# Shaping a minibinder against dephospho-CoA kinase

The target is dephospho-CoA kinase from Pseudomonas, the enzyme that completes the synthesis of coenzyme A. The site of interest is a mostly helical surface that includes a short stretch of loop.

Target sequence: MASEFPEIIGLIGPIRAGKSTVTKYLVERYGYTQASNSDVLRKVLADIGLDQTRDNLGTLGNSIFGIFGNDLIARYRVENLHRGRIVVDGIRYPEELVRYSEVPGFRLLGVDASAGNRFERSVRDSDQFKDKNLTRNKFDEMKYARSEAEVPQLLLKADRVIYNDGSVEQLQLEVDQAIQDWIA

Starting minibinder, 64 residues: MSEEERIFLEFKIQLLRNHPEGRKKGEEVFREAGDPEKARAFSPEGEGKVSEEDIKEFLRILAR

Co-folded model of the target and the binder:
């Protein structure tokens, strides 16, 4: 059974590098199931009867990782591999990577792009960035956020880094090549 | 109980025991159910003395 599709593909990369585009392609083209930390938070909130507001997701998310450890969600996912192949969008902490790396079928895919291109996307395309006063300096400061601070070091540990500085079709070809190299 | 169910139960236990919003929700649910003693156990004054049985009862109340 060697040379099979990775059971878990972890995505790492800075904000607005194109991780969501890669995730969508892996889901649609390769049949992966998207796994995000927000989905786990939403299920926990729903099960205990708390509203899934932005404030509740943010506050409880920060507390869950601060209290229970940055790898808690990763542990859950590793123990549920029988549910088929997953793509984990947004690995942000070394502890997550340690946990996922225990799985022989895990691959870490880096998705990167120039700061200029990432800023331009944040201004043009994101409903989450409805602030029309977003400046390049304010955008550049986001790399110091707790959830972004480790990303450059984690990119150095990727099995493959692809760059989203061209078209979506070019990014998809980079994904295809990474998959082909891993299953070969 | 499946391993997945156990892991999600552990997430809920930790949230209801140790997180202010979870504790507030527990207090609210038991107060509305007419159990002020358990509601106080979930309040900040309860000092984290929420038992696993209290959490299971909380979940049963929500399932009704």
């Amino acid at each position: 059974m060697a040379s099979e599709f990775p059971e878990i593909i972890g995505l790492i990369g800075p904000i607005r590098a194109g991780k969501s585009t890669v995730t969508k392609y892996l889901v649609e083209r390769y049949g992966y199931t998207q796994a995000s930390n927000s989905d786990v938070l939403r299920k926990v909130l729903a099960d205990i009867g708390l509203d899934q507001t932005r404030d509740n997701l943010g506050t409880l998310g920060n507390s869950i990782f601060g209290i229970f450890g940055n790898d808690l969600i990763a542990r859950y996912r590793v123990e549920n591999l029988h549910r088929g192949r997953i793509v984990v969008d947004g690995i942000r902490y070394p502890e997550e990577l340690v946990r996922y790396s225990e799985v022989p079928g895990f691959r870490l895919l880096g998705v990167d792009a120039s700061a200029g291109n990432r800023f331009e996307r944040s201004v043009r395309d994101s409903d989450q960035f409805k602030d029309k006063n977003l400046t390049r300096n304010k955008f550049d400061e986001m790399k110091y956020a707790r959830s972004e601070a480790e990303v450059p070091q984690l990119l150095l540990k990727a099995d493959r880094v692809i760059y989203n500085d061209g078209s979506v079709e070019q990014l998809q070809l980079e994904v295809d090549q990474a998959i082909q190299d891993w299953i070969a | 109980m499946s391993e997945e169910e156990r892991i999600f139960l552990e997430f809920k236990i930790q949230l209801l025991r140790n997180h202010p919003e979870g504790r507030k929700k527990g207090e609210e649910v038991f107060r509305e159910a007419g159990d002020p003693e358990k509601a106080r156990a979930f309040s900040p004054e309860g000092e984290g003395k929420v038992s696993e049985e209290d959490i299971k009862e909380f979940l049963r109340i929500l399932a009704r």

The structures and binding outcomes described here all come from computation, and none has been measured. Each candidate adds mutations to the baseline, meaning the best design so far, and is compared with it. Mutations are always in the binder, and target residues are labelled as such.

## 1. F8T+K25I

Phe8 sits in helix 1 and Lys25 in helix 2. Their contacts are unknown because the starting design cannot be placed reliably on the target. The F8T+K25I variant is predicted to bind less strongly than the baseline. Its placement is also uncertain, so contacts offer no explanation.

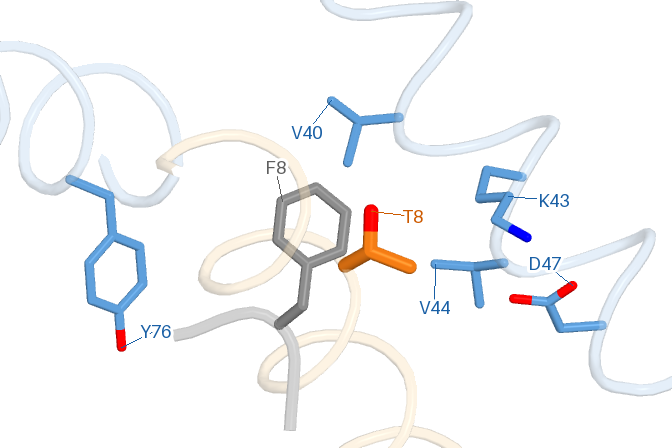
F8T near target Val40, Lys43 and Val44, with the old side chain in gray, the new one in orange and target residues in blue. Here and below, any dashes link polar atoms that lie close in one sampled model; the text goes by what most predictions agree on, which may be fewer bonds.

## 2. K12H+Q14L

Lys12 and Gln14, both in helix 1, likewise have no known partners. When it comes to K12H+Q14L, predicted binding gets worse. Again there is no trustworthy pose to interpret, and the starting design remains the baseline.

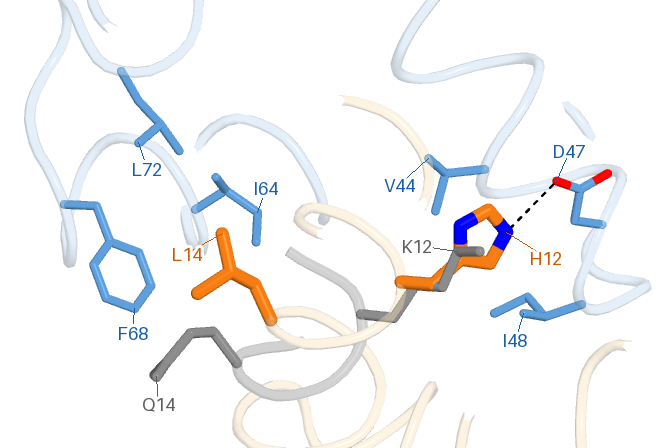
K12H+Q14L with target Val44, Asp47, Ile48, Ile64, Phe68 and Leu72.

## 3. E3P+E21I

This candidate replaces Glu3 in helix 1 and Glu21 in helix 2, neither with established contacts. The variant gains predicted affinity and becomes the baseline.

A credible pose now appears, with Ile21 against target Leu50 and Pro3 just grazing target Asn80. Trading a charge for a hydrophobic side chain beside a leucine plausibly helps, though either mutation could be responsible.

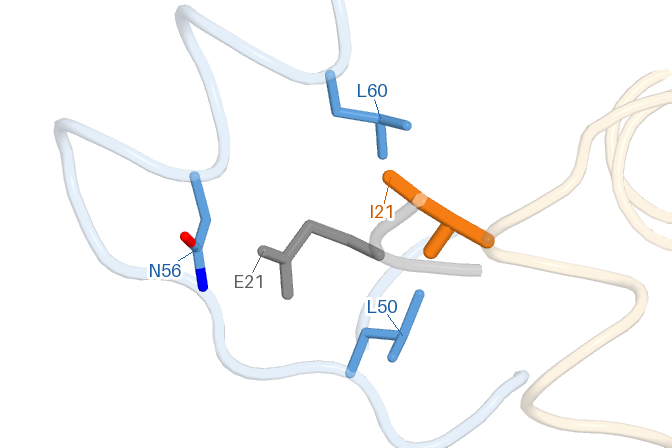
E21I with target Leu50, Asn56 and Leu60.

## 4. R6L+F11N

In helix 1, Arg6 makes no lasting contact, while Phe11 nestles among target Val40, Leu41, Val44, Ile64 and Leu72. R6L+F11N yields a looser predicted binder than the baseline.

The pose becomes uncertain again. A polar asparagine probably suits that oily patch poorly, although its effect cannot be separated from that of R6L.

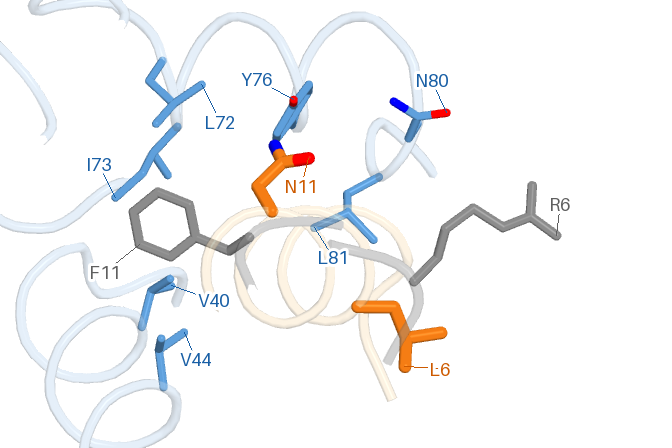
R6L+F11N laid onto the earlier design's pose, with target Val40, Val44, Leu72 and Tyr76.

## 5. I7F+L62R

Ile7 in helix 1 rests on target Tyr76, and Leu62 in helix 4 on target Ile48. After I7F+L62R, the binder is expected to hold on more tightly, and both mutations carry forward.

Phe7 keeps target Tyr76 and adds target Val40 and Leu72. Arg62 still leans on target Ile48 and hydrogen-bonds to the backbone of target Ala46, Asp47 and Ile48. Binder Lys25 also reaches target Ile48. The broader ring and the new hydrogen bonds may both contribute, with arginine offering a greasy stem as well as a polar tip.

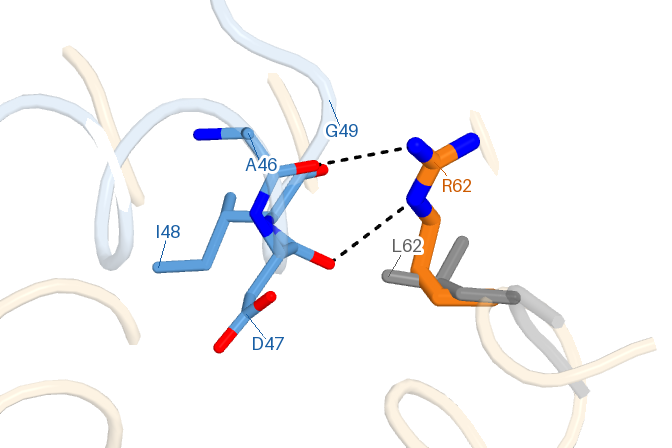
L62R with target Ala46, Asp47, Ile48 and Gly49.

## 6. E4L+L15M

Along helix 1, Glu4 touches target Tyr76, and Leu15 touches target Ile48 and Leu60. In the model, the E4L+L15M variant seems to bind less strongly than the baseline.

Both replacements keep the same partners, while binder Phe11 loses target Leu41. So small a change does not clearly explain the decline.

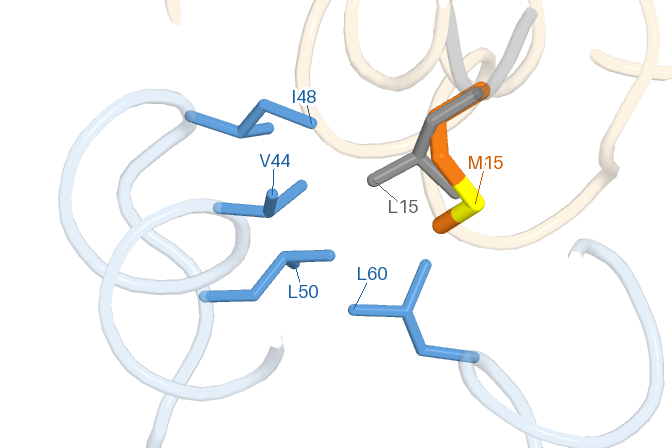
L15M with target Val44, Ile48, Leu50 and Leu60.

## 7. F7L+F58I

Phe7 spans target Val40, Leu72 and Tyr76, and Phe58 in helix 4 meets target Ile48. With F7L+F58I, predicted binding gets much worse.

Leu7 retains only target Tyr76, and Ile58 has no stable partner. Binder Arg62 loses its hydrogen bonds to target Ala46 and Asp47, although binder His19 picks up target Thr59. The smaller side chains probably lack the reach of the rings.

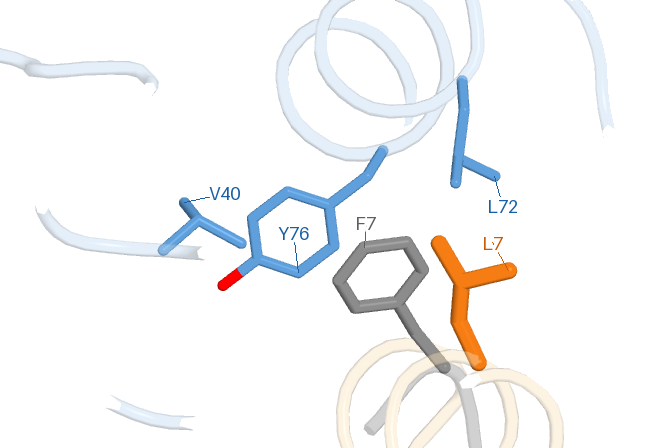
F7L with target Val40, Leu72 and Tyr76.

## 8. F11I

Phe11 currently lies against target Leu41, Val44, Ile64 and Leu72. The F11I variant gains a great deal of predicted affinity and becomes the baseline.

Ile11 keeps all those partners except target Leu41. Binder Gln14 now meets target Ile67, while binder His19 loses a hydrogen bond to target Ser63. This mutation comes alone, so it earns the credit. A compact hydrophobic side chain may let helix 1 sit more comfortably, even though it touches less.

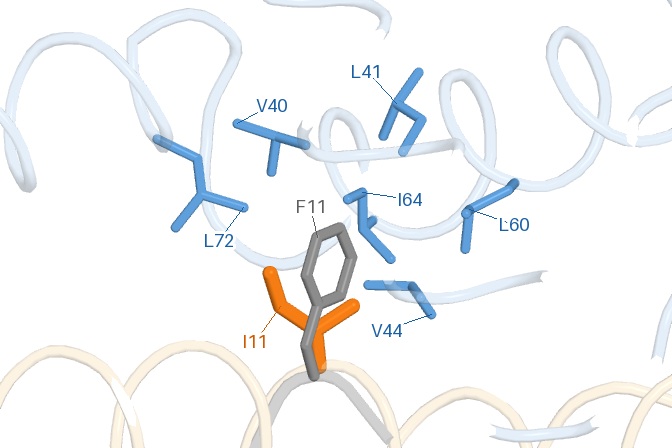
F11I with target Leu41, Val44, Ile64 and Leu72.

## 9. I11F+R62L

Ile11 contacts target Val44, Ile64 and Leu72, while Arg62 bonds to the target backbone from Ala46 to Ile48. Restoring the original residues with I11F+R62L gives a looser predicted binder than the baseline.

Phe11 regains target Leu41, but binder Gln14 leaves target Ile67. Leu62 touches target Ile48 with a side chain that cannot hydrogen-bond. Bonds gained elsewhere, from binder Glu4 to target Tyr76 and binder His19 to target Ser63, apparently do not compensate.

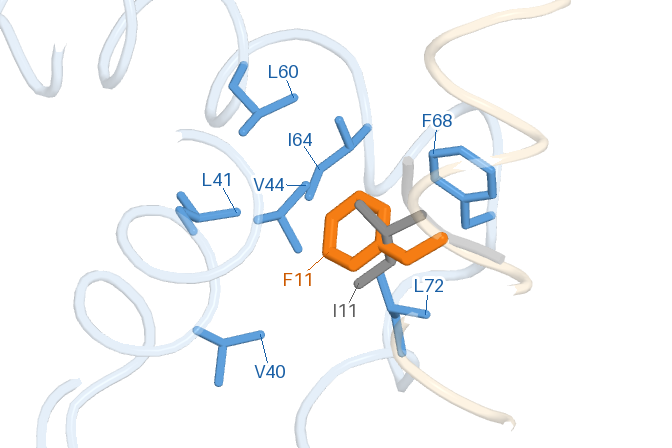
I11F with target Leu41, Val44, Ile64 and Leu72.

## 10. E4W+K25V

Glu4 only brushes target Tyr76. Lys25 lies along target loop residues Gly49 and Leu50, hydrogen-bonding to the glycine's backbone. After E4W+K25V, the binder is predicted to hold on far more loosely than the baseline.

Trp4 covers target Tyr76 and Asn80, but Val25 keeps only target Leu50, and binder Ile11 loses target Leu72. The missing loop bond could be costly, or the bulky tryptophan could unsettle helix 1.

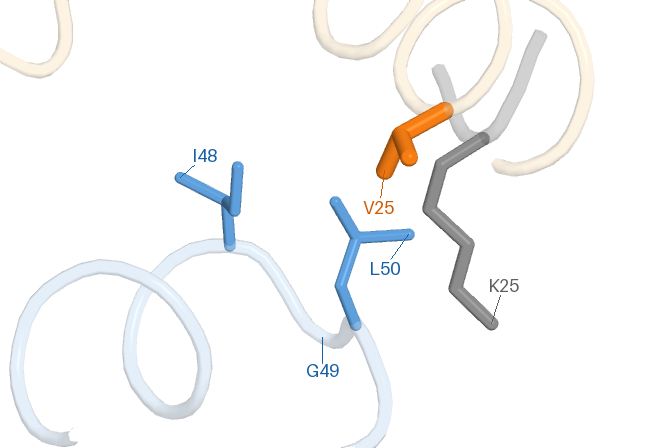
K25V with target Ile48, Gly49 and Leu50.

## 11. E4K+F58A

Glu4 skims target Tyr76, and Phe58 presses on target Ile48. The E4K+F58A variant appears, by computation, to bind far less strongly than the baseline.

Lys4 settles against target Tyr76, Ala58 makes no consistent contact, and binder Arg62 loses its bond to target Asp47. As in candidate 7, shrinking position 58 accompanies a large drop and fewer Arg62 bonds. The ring may brace helix 4, though neither candidate isolates it.

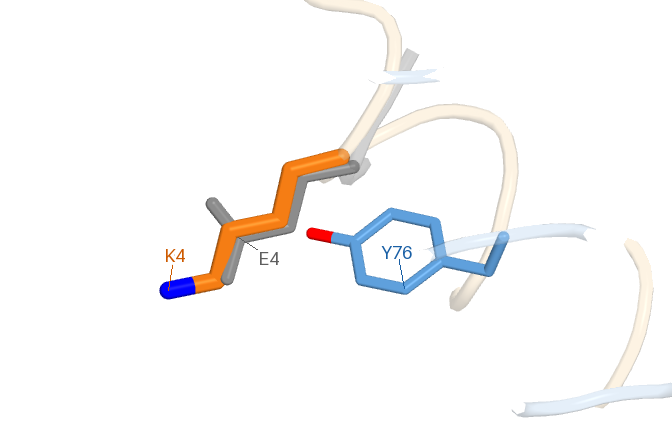
E4K with target Tyr76.

## 12. F8L

Phe8 lies across target Val40, Lys43 and Val44. With F8L, predicted binding stays about where it was, and the baseline keeps Phe8.

Leu8 touches only target Lys43, which suggests that the ring's contacts with the valines add little.

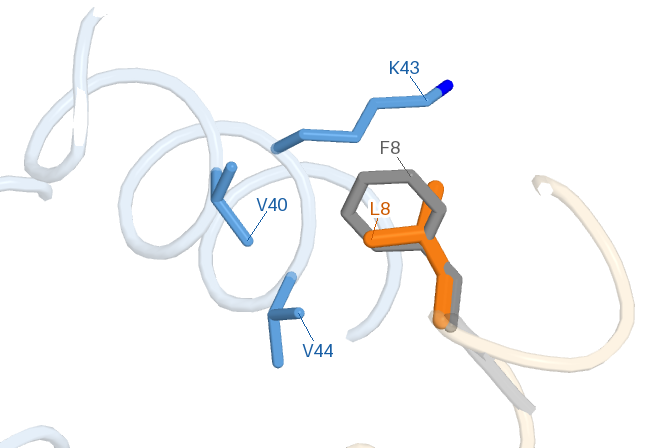
F8L with target Val40, Lys43 and Val44.

## 13. I11Y+R62P

Ile11 sits among target Val44, Ile64 and Leu72, and Arg62 engages target Ala46 through Ile48. The I11Y+R62P variant suffers a large loss of predicted affinity.

Tyr11 adds target Phe68, but binder Phe7 and Gln14 lose packing, and Pro62 has no steady partner. Tyrosine may be too large and polar for this patch. Proline, meanwhile, removes arginine's hydrogen bonds and could distort the end of helix 4.

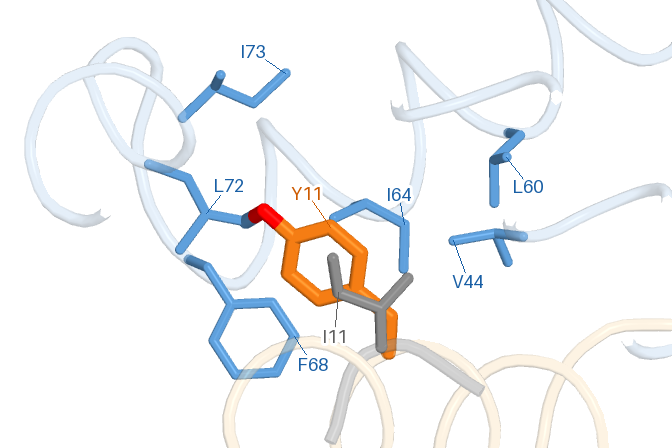
I11Y with target Val44, Ile64, Phe68 and Leu72.

## 14. D54E

Asp54 in helix 4 has no persistent contact with the target. D54E produces a binder modelled as about as tight as the baseline, which stays unchanged.

Glu54 finds no partner either. Keeping the charge while lengthening a side chain outside the interface presumably changes little.

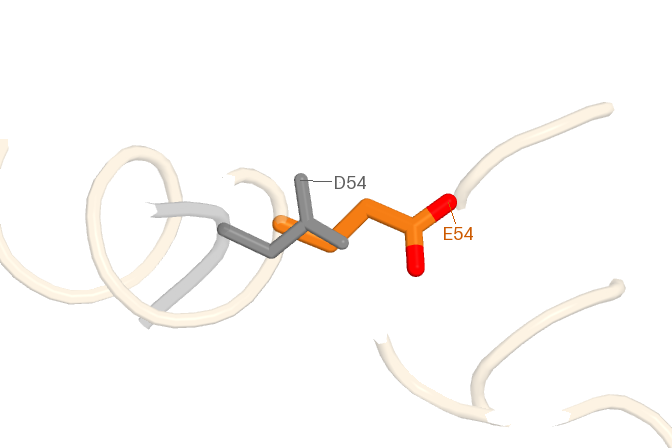
D54E, with no target residue near enough to be drawn.

## 15. K12L

Lys12 rests against target Asp47 and Ile48 and forms a salt bridge with the aspartate. After K12L, the binder is expected to hold on more loosely than the baseline.

Leu12 keeps only target Ile48, and binder Phe7, Leu15 and Leu16 also lose some packing. The lost charge pairing is a likely cause, since leucine can stand in for lysine's hydrocarbon stem but not its positive tip.

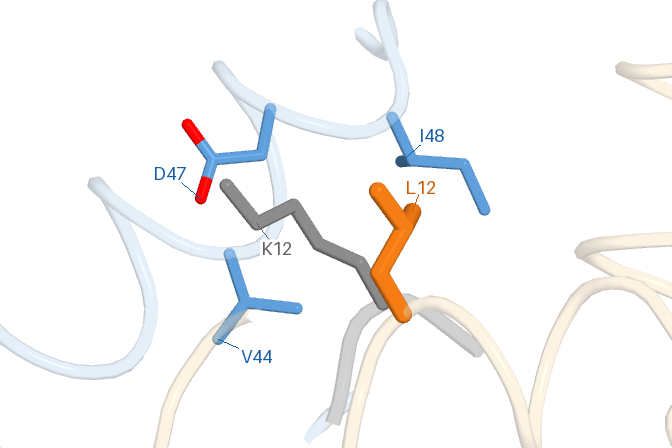
K12L with target Val44, Asp47 and Ile48.

## 16. F8M+L16F

Phe8 contacts target Val40, Lys43 and Val44, while Leu16, further along helix 1, touches target Ile48. The F8M+L16F variant is predicted to bind less strongly than the baseline.

Met8 gives up target Val40, Phe16 stays on target Ile48, and binder Lys12 gains target Val44. Since position 8 tolerates leucine, crowding at position 16 is a possibility, but the contacts do not settle it.

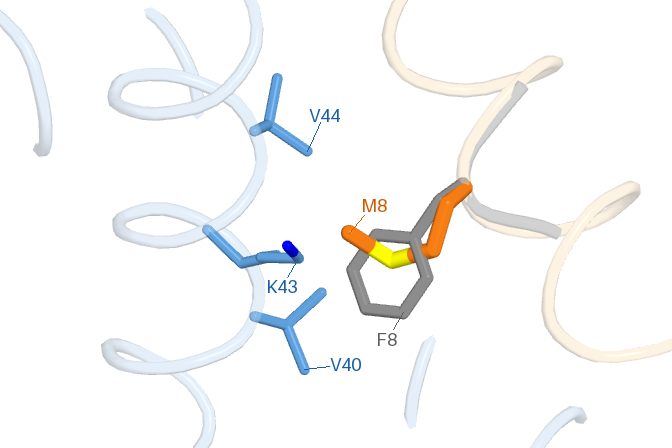
F8M with target Val40, Lys43 and Val44.

## 17. P3G+K12D

Pro3 lightly touches target Tyr76 and Asn80, and Lys12 pairs with target Asp47. When it comes to P3G+K12D, computed binding gets worse.

Gly3 makes no lasting contact. Asp12 still meets target Asp47 and Ile48, but now puts negative charges side by side. Repulsion is a reasonable explanation, and flexible glycine may also fray the start of helix 1.

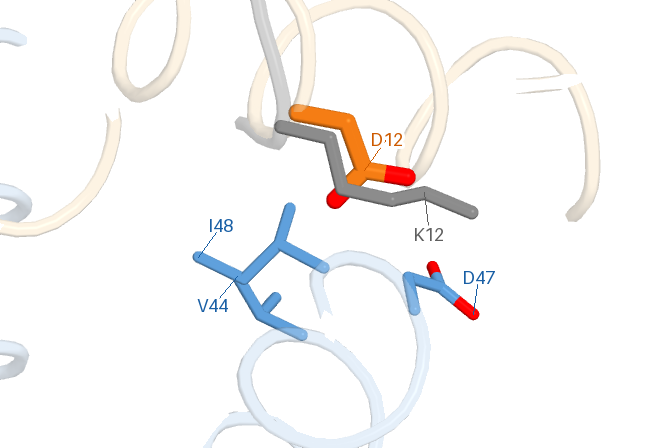
K12D with target Val44, Asp47 and Ile48.

## 18. E10T+G22A

Glu10 in helix 1 hardly reaches target Phe68, and Gly22 in helix 2 has no regular partner. E10T+G22A gives a tighter predicted binder than the baseline, and both mutations are kept.

Thr10 rests on target Phe68, Ala22 meets target Ile48, and binder Leu15 gains target Ile64. Each replacement brings a methyl group to a hydrophobic surface, and alanine may also steady its helix. Their separate contributions are unknown.

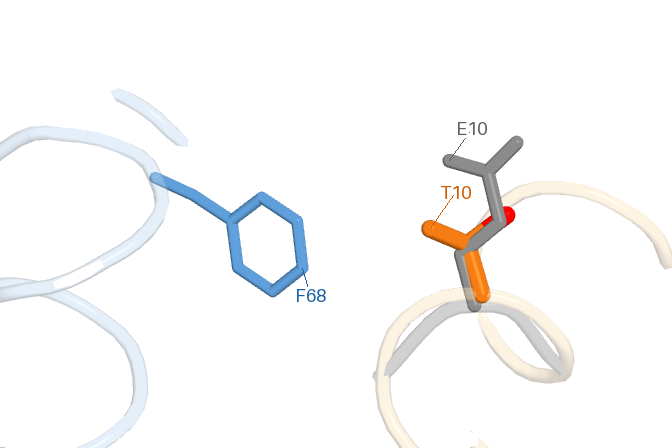
E10T with target Phe68.

## The best design

The best design is candidate 18, which carries E3P+I7F+E10T+F11I+E21I+G22A+L62R. It is predicted to bind far better than the starting design, with a confidently modelled interface.

Final sequence: MSPEERFFLTIKIQLLRNHPIARKKGEEVFREAGDPEKARAFSPEGEGKVSEEDIKEFLRIRAR

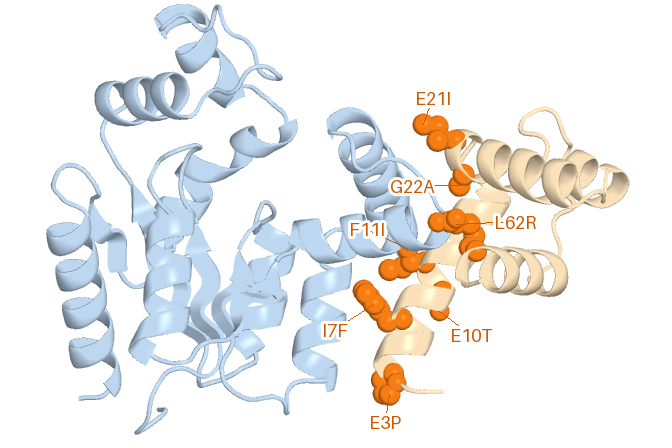
The whole final complex, with the target in pale blue, the binder in pale orange and side chains that differ from the start as orange spheres.

## What this target wants

The predictions favor a hydrophobic face on binder helix 1. The clearest preference is at position 11, where compact isoleucine does much better than phenylalanine against target Val44, Ile64 and Leu72. Around it, aromatic Phe7 spans target Val40, Leu72 and Tyr76, Leu15 covers target Ile48, Leu60 and Ile64, and Thr10 and Gln14 meet target Phe68. Position 8 accepts phenylalanine or leucine.

Target Ile48 is another hub, surrounded by binder side chains that include Leu16, Ala22 and Phe58, while binder Ile21 covers nearby target Leu50. Here the favored designs also use long, positively charged residues: Lys12 pairs with target Asp47, Lys25 bonds to the backbone of target Gly49, and Arg62 bonds to that of target Ala46 through Ile48.

The predictions argue against removing the positive charge at binder position 12. With less certainty, because the mutations come in pairs, they also discourage polar residues at 11, smaller side chains at 7 and 58, and loss of the hydrogen-bond donors at 25 and 62. Extra contact is not enough on its own, as no candidate that changes position 4 improves, even when it touches more of the target.